Engineer: Two sequences to start from. The target is a DUF2461 domain-containing protein from Clostridia, possibly one domain of a longer protein: MAQLSTFTGFTADGYRFLMELEFNNEKAFVDANRQRYYDGVRDPMRALAMELSQTALDIDPLFNTNLMGVVSRLNRDTRFSANKLPYRNHAWLCFKHRGESVGECFGLYFEIQPAGYGYGVGIYSPNTELMAAFRARVQAKPTAFLKYAKAVENAGMHLEGDMFKRDRFKDADERLKPYLNRKSLGWSFFCPNVKRTLEPELKDDLIAAFNTIKPLYRLLCGLE
The binder is a 64-residue minibinder, and this is the first working design: MLTLEELEKILAELLKLLKEMSKKAKTFTPKERRRFNILQNMLFIYAAEYAEKSGAKTKFLKDF

Predicted structure:
């Protein structure tokens, strides 16, 4: 079926809006400039999310693809945050299961900000239960895991996650220890030059990256 | 909307600041690195607008 929305790139003015928010994080500014956000940031991100949705569902059929659940909002909920600035100066999409929180689950993401852009898969915060499940699956299929992790790393996504200060898996295969000794686990690409995000071909980069992640994601999440 | 004169002033200030910051690039903290990246993207974004409004050749943009 032909898509009703096509990703053609984020815009220079969209980035200017995000950059200006750092100095003018107020309702009056946003109300006067909201169309710049829609045209240059939100609508391109929505289009990108729509174009990525089938790739995401091929990886995990339980991913929520509803745009309200996938695409970040401009408004920040400050009721429970130390950061009281009401508006985000970055934007992202994240595929995760319904009810999961961004950063606390193993989500597939893409983000733009004034400092650059990035994408990948991972958990941002320590998650004891999820990491225990991941370690069990890694140790059950170590050769497959290493193959899939290497493919992701060779594609330019870097292994991340806070490490334990001491090795907790002394009897494990040495090649596994950098993955087993983490409180959170992810792989991320980051580029400080935003130029690519203004190009329609960015979509192809994300499709390729998500397809590279697919075997790794399915092993870790028990979908093989 | 920014005028060409305003854009020229912004570009000149960004180039001067980036040149000064680059002298210490080897010792950037993560915070300084992020600020440097933001300023480089800001330069790219404003240079693109300047080129569009002025009709300047794309060679100017390739220098960034």
């Amino acid at each position: 079926m032909a898509q009703l929305s096509t990703f053609t790139g984020f815009t220079a003015d969209g980035y200017r809006f995000l950059m200006e928010l750092e100095f003018n994080n107020e309702k009056a500014f946003v109300d006067a400039n909201r169309q710049r956000y829609y045209d240059g940031v939100r609508d391109p991100m929505r289009a990108l999310a729509m174009e990525l949705s089938q790739t995401a569902l091929d990886i995990d059929p339980l991913f929520n693809t509803n745009l309200m659940g996938v695409v970040s909002r401009l408004n920040r909920d400050t009721r429970f945050s130390a950061n009281k600035l009401p508006y985000r100066n970055h934007a992202w999409l994240c595929f995760k299961h319904r009810g999961e929180s961004v950063g606390e689950c193993f989500g597939l993401y893409f983000e733009i900000q004034p400092a650059g852009y990035g994408y990948g898969v991972g958990i941002y915060s320590p998650n004891t239960e999820l990491m225990a499940a991941f370690r069990a699956r890694v140790q059950a299929k170590p050769t497959a895991f290493l193959k899939y992790a290497k493919a992701v790393e060779n594609a330019g996504m870097h292994l991340e996650g806070d490490m334990f200060k001491r090795d907790r898996f002394k009897d494990a295969d040495e090649r596994l220890k950098p993955y087993l000794n983490r409180k959170s686990l992810g792989w991320s690409f980051f580029c400080p030059n935003v130029k690519r995000t203004l190009e329609p071909e960015l979509k192809d980069d994300l499709i390729a990256a998500f397809n590279t992640i697919k075997p790794l994601y399915r092993l870790l999440c028990g979908l093989e | 909307m920014l005028t060409l004169e305003e854009l020229e002033k912004i570009l000149a200030e960004l180039l001067k600041l980036l040149k000064e910051m680059s002298k210490k690039a080897k010792t950037f903290t993560p915070k300084e690195r992020r600020r440097f990246n933001i300023l480089q993207n800001m330069l790219f974004i404003y240079a693109a607008e300047y080129a569009e409004k002025s009709g300047a050749k794309t060679k100017f943009l390739k220098d960034f």
Where do they meet?

Analyst: On the target, the site combines helix residues (A12, D13, Y15, R16, M19, E20, R36, V194, K195, L198), strand residues Q113 and G116, and loop residues P114, A115, P192 and N193. So it offers greasy patches, exposed backbone and a positively charged area around R16.

The binder answers mostly with its second helix. N37 and I38 pack near target A115, with N37 also on P192 and I38 on P114. The side chain of N41 hydrogen-bonds to the target backbone at P114, P192 and V194. M42 packs on M19, F44 on K195 and L198, I45 on A12, Y15 and R16, and Y46 on R16. E49 forms a salt bridge with R16. All of this, structures and binding effects alike, is computed; nothing here has been measured.

Engineer: The first candidate is K57T. Binder K57 lies in the loop near the C-terminus, with no steady contact to the target. Tell me plainly whether K57T helps or harms the binder's predicted binding.

Analyst: Neither, really; the prediction is about level, and the working design keeps K57. T57 has no steady target contact either. Swapping a charged side chain for a small polar one probably matters little this far from the interface.

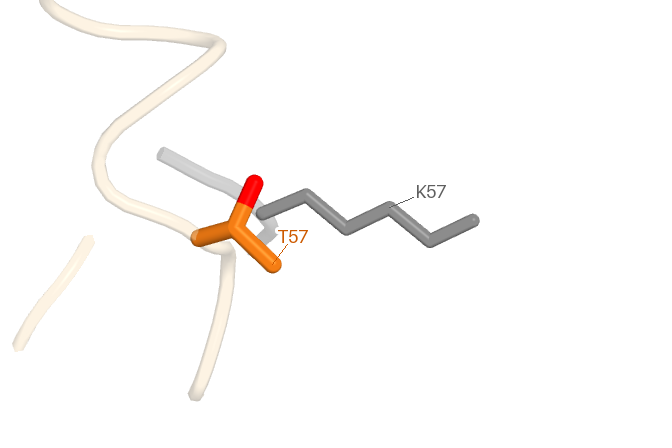
Close-up of K57T, with the old side chain gray and the new one orange; no target residue, which would be blue, is close enough to be drawn. In every panel, a dashed line is a polar contact in that particular model; a bond that most other predictions lack is treated as absent in the text.

Engineer: Next is R34E, in helix 2. Binder R34 only grazes target Q113 and A115. Is R34E harmful or helpful?

Analyst: Harmful, apparently: predicted binding is plainly worse, and R34 stays. E34 grazes the same two residues, so the contacts don't account for the drop. The reversed charge may be what suits this spot poorly.

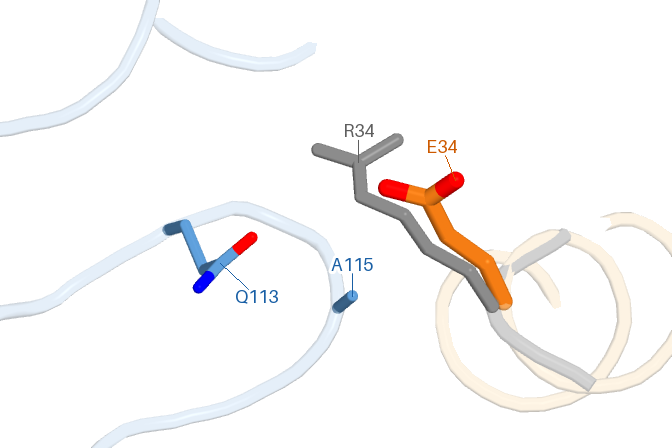
Close-up of R34E with target residues Q113 and A115.

Engineer: Now L2R, at the binder's N-terminal loop. L2 has only a marginal contact with target R16. True or false: L2R would cost the binder some of its predicted binding to the target.

Analyst: False; binding is retained in the prediction, at about the same level, so L2 stays. R2 forms a salt bridge with target E20 but sits close to two like charges, target R16 and R36. Attraction and repulsion may roughly cancel. Elsewhere, the backbone of I45 gains a hydrogen bond to R16, and E49 packs on R16.

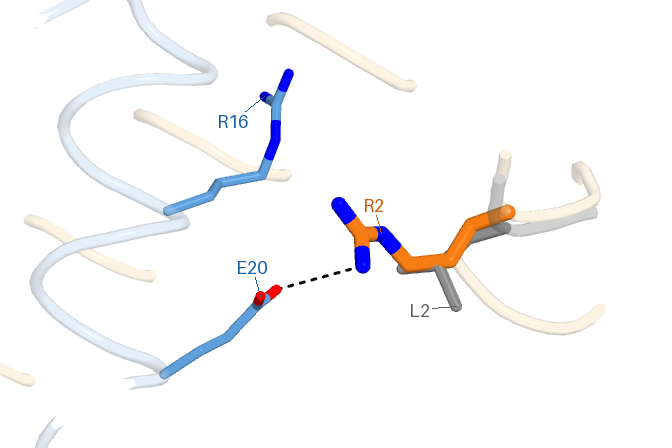
Close-up of L2R with target residues R16 and E20.

Engineer: Back to position 34 with R34I. The arginine there still just brushes target Q113 and A115. Does R34I disrupt the binder's predicted association with the target?

Analyst: Yes, association is disrupted, by a plain margin in the modelling, and R34 is kept. I34 has only a slight contact with A115 and none with Q113. A greasy side chain cannot offer polar Q113 a hydrogen bond, which may be part of the reason.

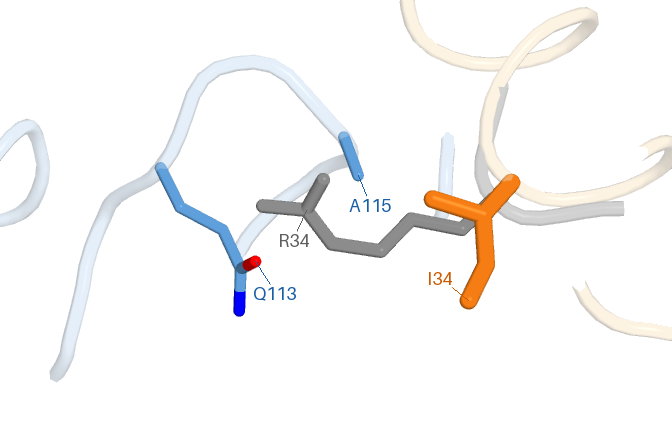
Close-up of R34I with target residues Q113 and A115.

Engineer: The next candidate is I45F, in the middle of the helix 2 face. I45 packs on target A12, Y15 and R16. Does I45F leave predicted binding unchanged?

Analyst: No, binding goes down, and the predicted loss is large. I45 remains. Oddly, F45 touches more of the target: A12, Y15, R16, M19, V194 and L198, plus a backbone hydrogen bond to R16. The contact list therefore doesn't explain the result. One inference is that the bulkier ring crowds a place that isoleucine fits.

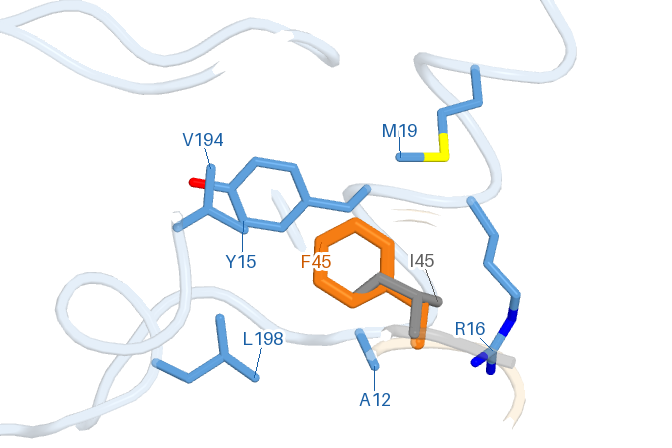
Close-up of I45F with target residues A12, Y15, R16, M19, V194 and L198.

Engineer: Position 34 again, this time R34N, starting from the same light contact with target Q113 and A115. Tell me plainly whether R34N helps or harms the binder's predicted binding.

Analyst: Neither, really. It comes out about even, and the working design still carries R34. N34 lightly touches the same pair. Asparagine is polar but uncharged, so a positive charge is probably not essential here.

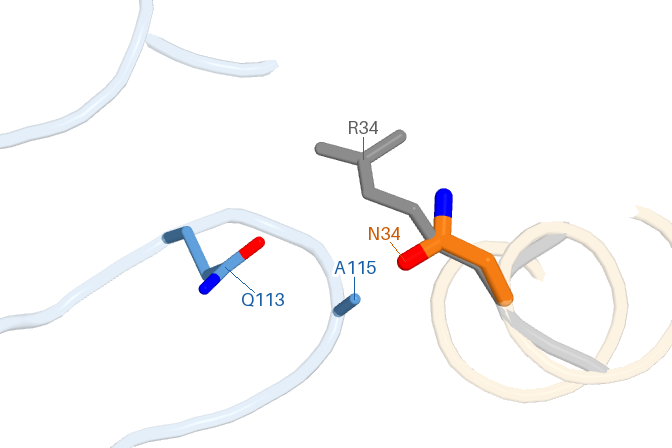
Close-up of R34N with target residues Q113 and A115.

Engineer: And R34Y? The residue it replaces has the same slight contact with target Q113 and A115. Is R34Y harmful or helpful?

Analyst: Harmful, apparently, with predicted binding plainly worse; R34 stays. Y34 packs more firmly on A115 but no longer touches Q113. Gaining a surface for its ring evidently isn't enough in the model, perhaps because the large side chain fits poorly beside Q113.

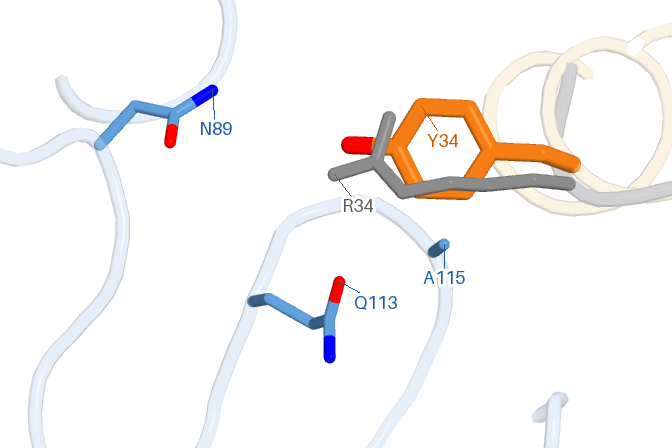
Close-up of R34Y with target residues N89, Q113 and A115.

Engineer: Next, A25E, in the loop after helix 1. A25 has no steady contact with the target. True or false: A25E would cost the binder some of its predicted binding to the target.

Analyst: True, binding is lost, plainly though not drastically, according to the prediction. A25 is kept. E25 doesn't reach the target either, and E49 even gains packing on target R16, so the interface contacts leave the loss unexplained. An effect on the binder's own fold is possible, but the contacts can't show it.

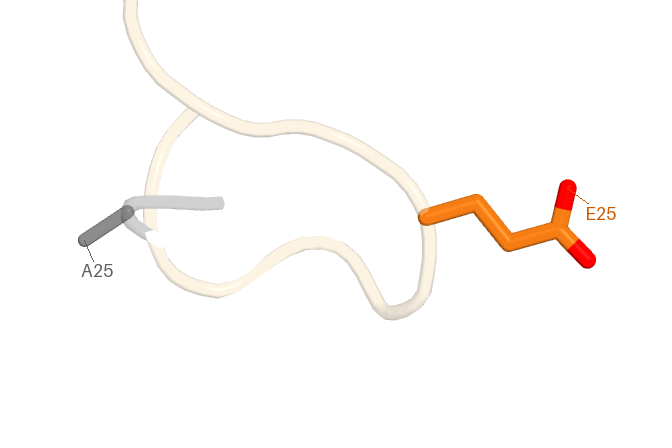
Close-up of A25E, with the old binder laid onto the new pose; no target residue is close enough to be drawn.

Engineer: The next edit is A48I, in helix 2. A48 makes no steady target contact. Does A48I disrupt the binder's predicted association with the target?

Analyst: No, association is promoted, and by a plain margin in the prediction. I48 joins the working design. It packs on target A12, so the likely reason is extra nonpolar contact where alanine was too short to make any. Nearby, the backbone of I45 gains a hydrogen bond to target R16, and E49 now packs on R16 as well as pairing with its charge.

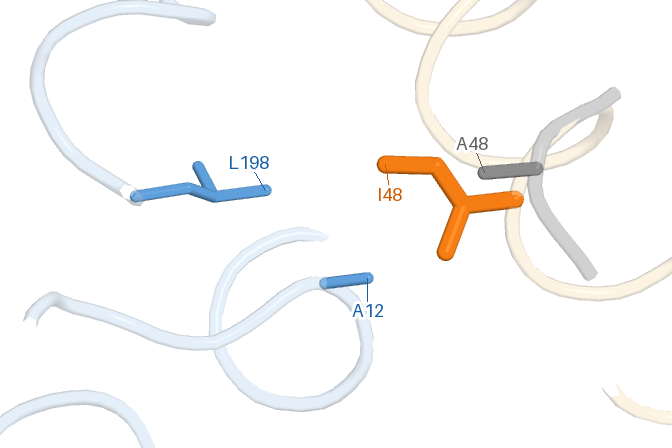
Close-up of A48I with target residues A12 and L198.

Engineer: With I48 in place, N41F. N41's side chain hydrogen-bonds to the target backbone at P114, P192 and V194, and it packs on V194. Does N41F leave predicted binding unchanged?

Analyst: No, binding goes down, far down by the prediction, and N41 stays. The modelling finds no placement for this variant that can be trusted, so there are no new contacts to read. Phenylalanine's side chain cannot make those hydrogen bonds, which probably leaves polar backbone unsatisfied.

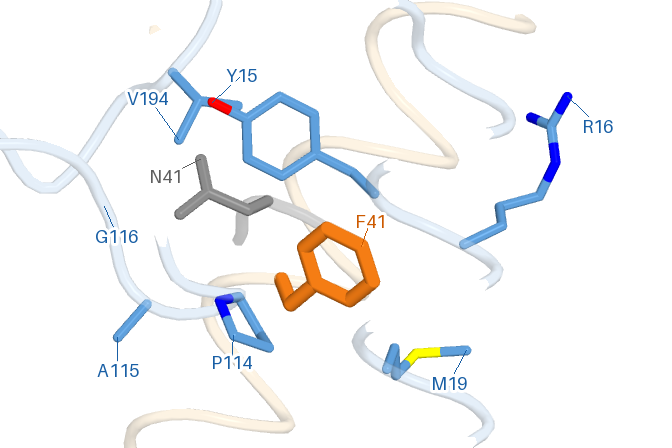
Close-up of N41F with target residues Y15, R16, M19, P114, A115, G116 and V194.

Engineer: Now a candidate with two edits in helix 2, F36Y and E49L. Binder F36 has no steady target contact; E49 packs on target R16 and forms a salt bridge with it. Tell me plainly whether F36Y with E49L helps or harms the binder's predicted binding.

Analyst: Helps. The pair is predicted to bind plainly better, and both edits are carried forward. Y36 still has no steady target contact. L49 gives up the salt bridge and packs on A12, D13 and R16. R34 now hydrogen-bonds to Q113 and packs on A115, while I45 loses its backbone hydrogen bond to R16 and its packing there. Leucine's nonpolar contact may outweigh the lost charge pairing, but neither edit was tried alone, so the credit can't be divided.

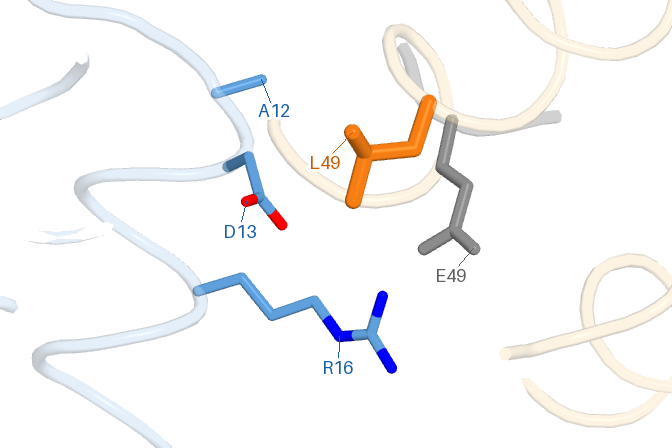
Close-up of E49L, from the candidate that also carries F36Y, with target residues A12, D13 and R16.

Engineer: Position 45 returns with I45Y. In the current working design, I45 packs on target A12 and Y15. Is I45Y harmful or helpful?

Analyst: Harmful, apparently, and the predicted loss is large; I45 stays. No reliable pose emerges, so Y45's contacts can't be described. Like phenylalanine before it, tyrosine is a bulky aromatic, and size is the likeliest shared problem.

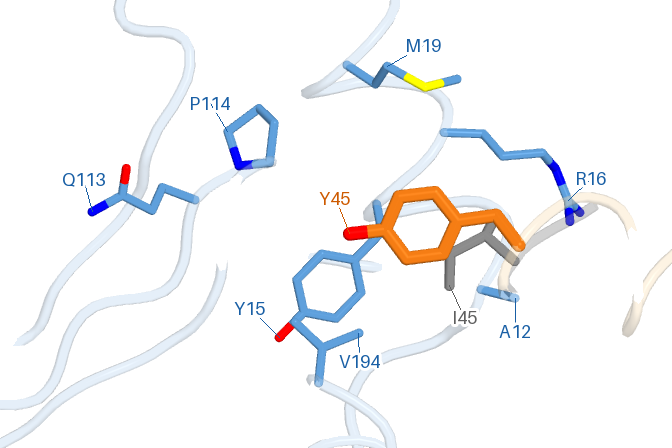
Close-up of I45Y with target residues A12, Y15, R16, M19, Q113, P114 and V194.

Engineer: K24Y next, at the end of helix 1. K24 has no steady target contact. True or false: K24Y would cost the binder some of its predicted binding to the target.

Analyst: False; binding is retained at about the same predicted level, and K24 remains. Y24 makes no steady target contact either, so the side chain probably lies too far from the interface to matter much.

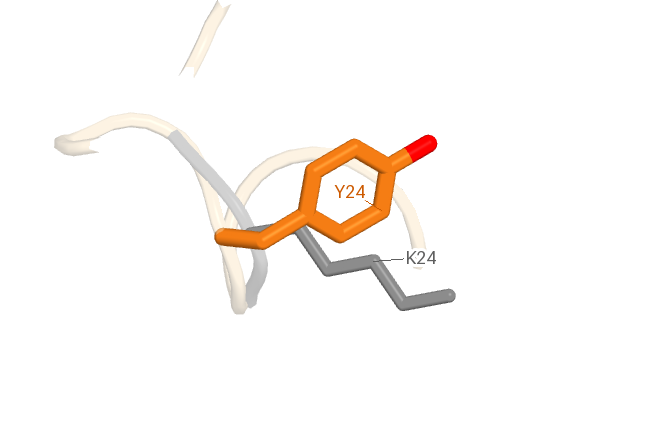
Close-up of K24Y; no target residue is close enough to be drawn.

Engineer: Then I38V. Binder I38 packs on target P114 and A115. Does I38V disrupt the binder's predicted association with the target?

Analyst: No, association is essentially unaffected in the prediction, and I38 is kept. V38 packs on the same two residues, although R34 loses its hydrogen bond to Q113. Valine is slightly smaller but just as nonpolar, which probably explains the tolerance.

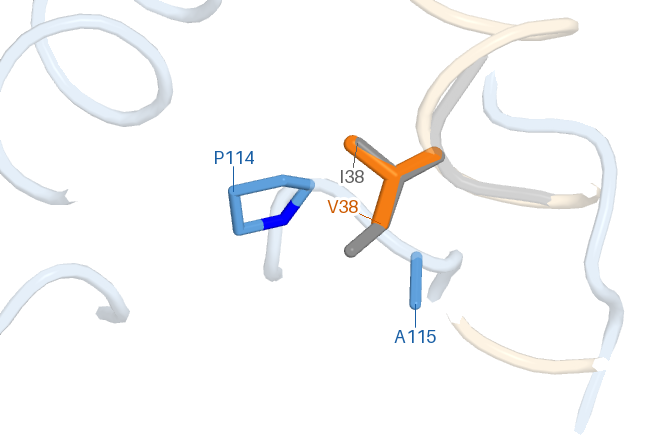
Close-up of I38V with target residues P114 and A115.

Engineer: F44L is the next candidate. F44 packs on target V194, K195 and L198. Does F44L leave predicted binding unchanged?

Analyst: Yes, about unchanged, and F44 stays. L44 keeps V194 and K195 but gives up L198, and R34's hydrogen bond to Q113 disappears again. Leucine is still nonpolar, and that seems to be enough; an aromatic ring doesn't look essential.

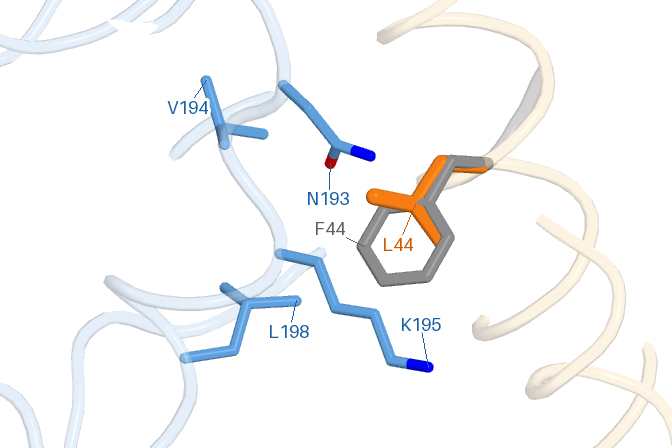
Close-up of F44L with target residues N193, V194, K195 and L198.

Engineer: Position 2 again, now L2Q. In the current working design, L2 packs on target R16. Tell me plainly whether L2Q helps or harms the binder's predicted binding.

Analyst: Helps, by a plain margin in the prediction, and Q2 enters the working design. It hydrogen-bonds to R16, while M1 now packs on R16 and I45 on M19. Glutamine can form a polar contact with an arginine without bringing a like charge, a probable advantage over both leucine and the earlier arginine.

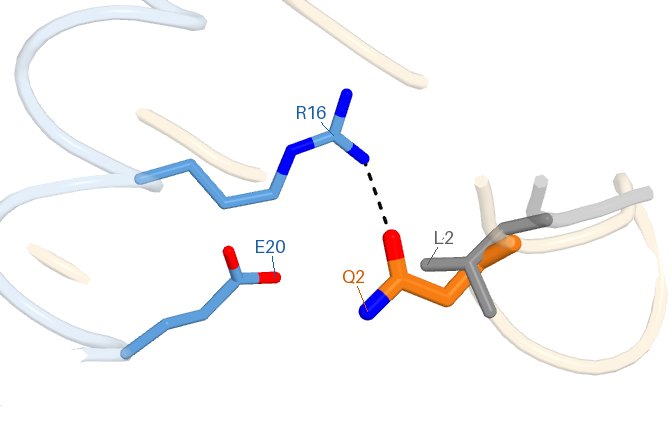
Close-up of L2Q with target residues R16 and E20.

Engineer: Next, I38V and F44L together. I38 packs on target P114 and A115, F44 on V194 and K195. Is the double edit harmful or helpful?

Analyst: Neither, apparently. Predicted binding is about the same, so I38 and F44 both stay. V38 keeps P114 and A115, L44 keeps only K195, and I45 loses its packing on M19. The surviving nonpolar contacts may be enough to hold the level.

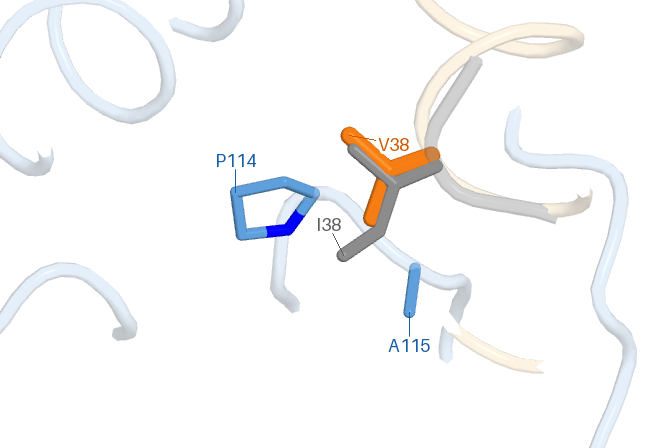
Close-up of I38V, from the candidate that also carries F44L, with target residues P114 and A115.

Engineer: So which design comes out best overall?

Analyst: The one carrying L2Q, F36Y, A48I and E49L. It is predicted to bind far better than the starting design, with a confidently modelled interface, though whether it really binds is unknown.
The best design's sequence: MQTLEELEKILAELLKLLKEMSKKAKTFTPKERRRYNILQNMLFIYAILYAEKSGAKTKFLKDF

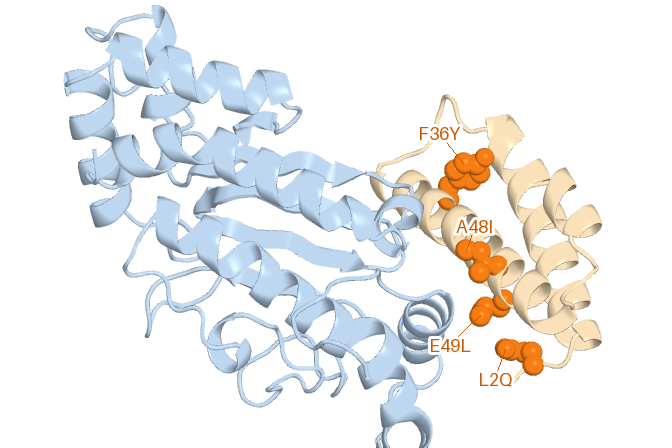
The whole final complex, with the target pale blue, the binder pale orange and the side chains that differ from the start shown as orange spheres.

Engineer: What does this target want from a binder, then?

Analyst: The predictions favor a helix with a nonpolar face and a few well-placed polar groups. Position 45 wants isoleucine over A12 and Y15; both aromatics tried there cost a great deal. Position 41 wants asparagine, whose side chain reaches the target backbone at P114, P192 and V194; phenylalanine fares far worse.

Positions 38 and 44 need nonpolar side chains but are flexible about which: valine serves as well as isoleucine at 38, and leucine as well as phenylalanine at 44. Isoleucine at 48 adds useful contact with A12. Leucine at 49 looks favorable too, but it arrived with F36Y, so its own share is uncertain.

Around the polar groups, the choice is narrower. Beside Q113, position 34 accepts arginine or asparagine, while glutamate, isoleucine and tyrosine are each predicted to be worse. Near R16, position 2 favors glutamine, neutral and able to hydrogen-bond; arginine there brought no gain.

N37, M42 and Y46 also touch the target, but no edit tested them, so their importance is only suggested by their contacts. Away from the interface, 24 and 57 tolerated the changes tried, yet A25E was costly. Lack of contact doesn't make a position free to change.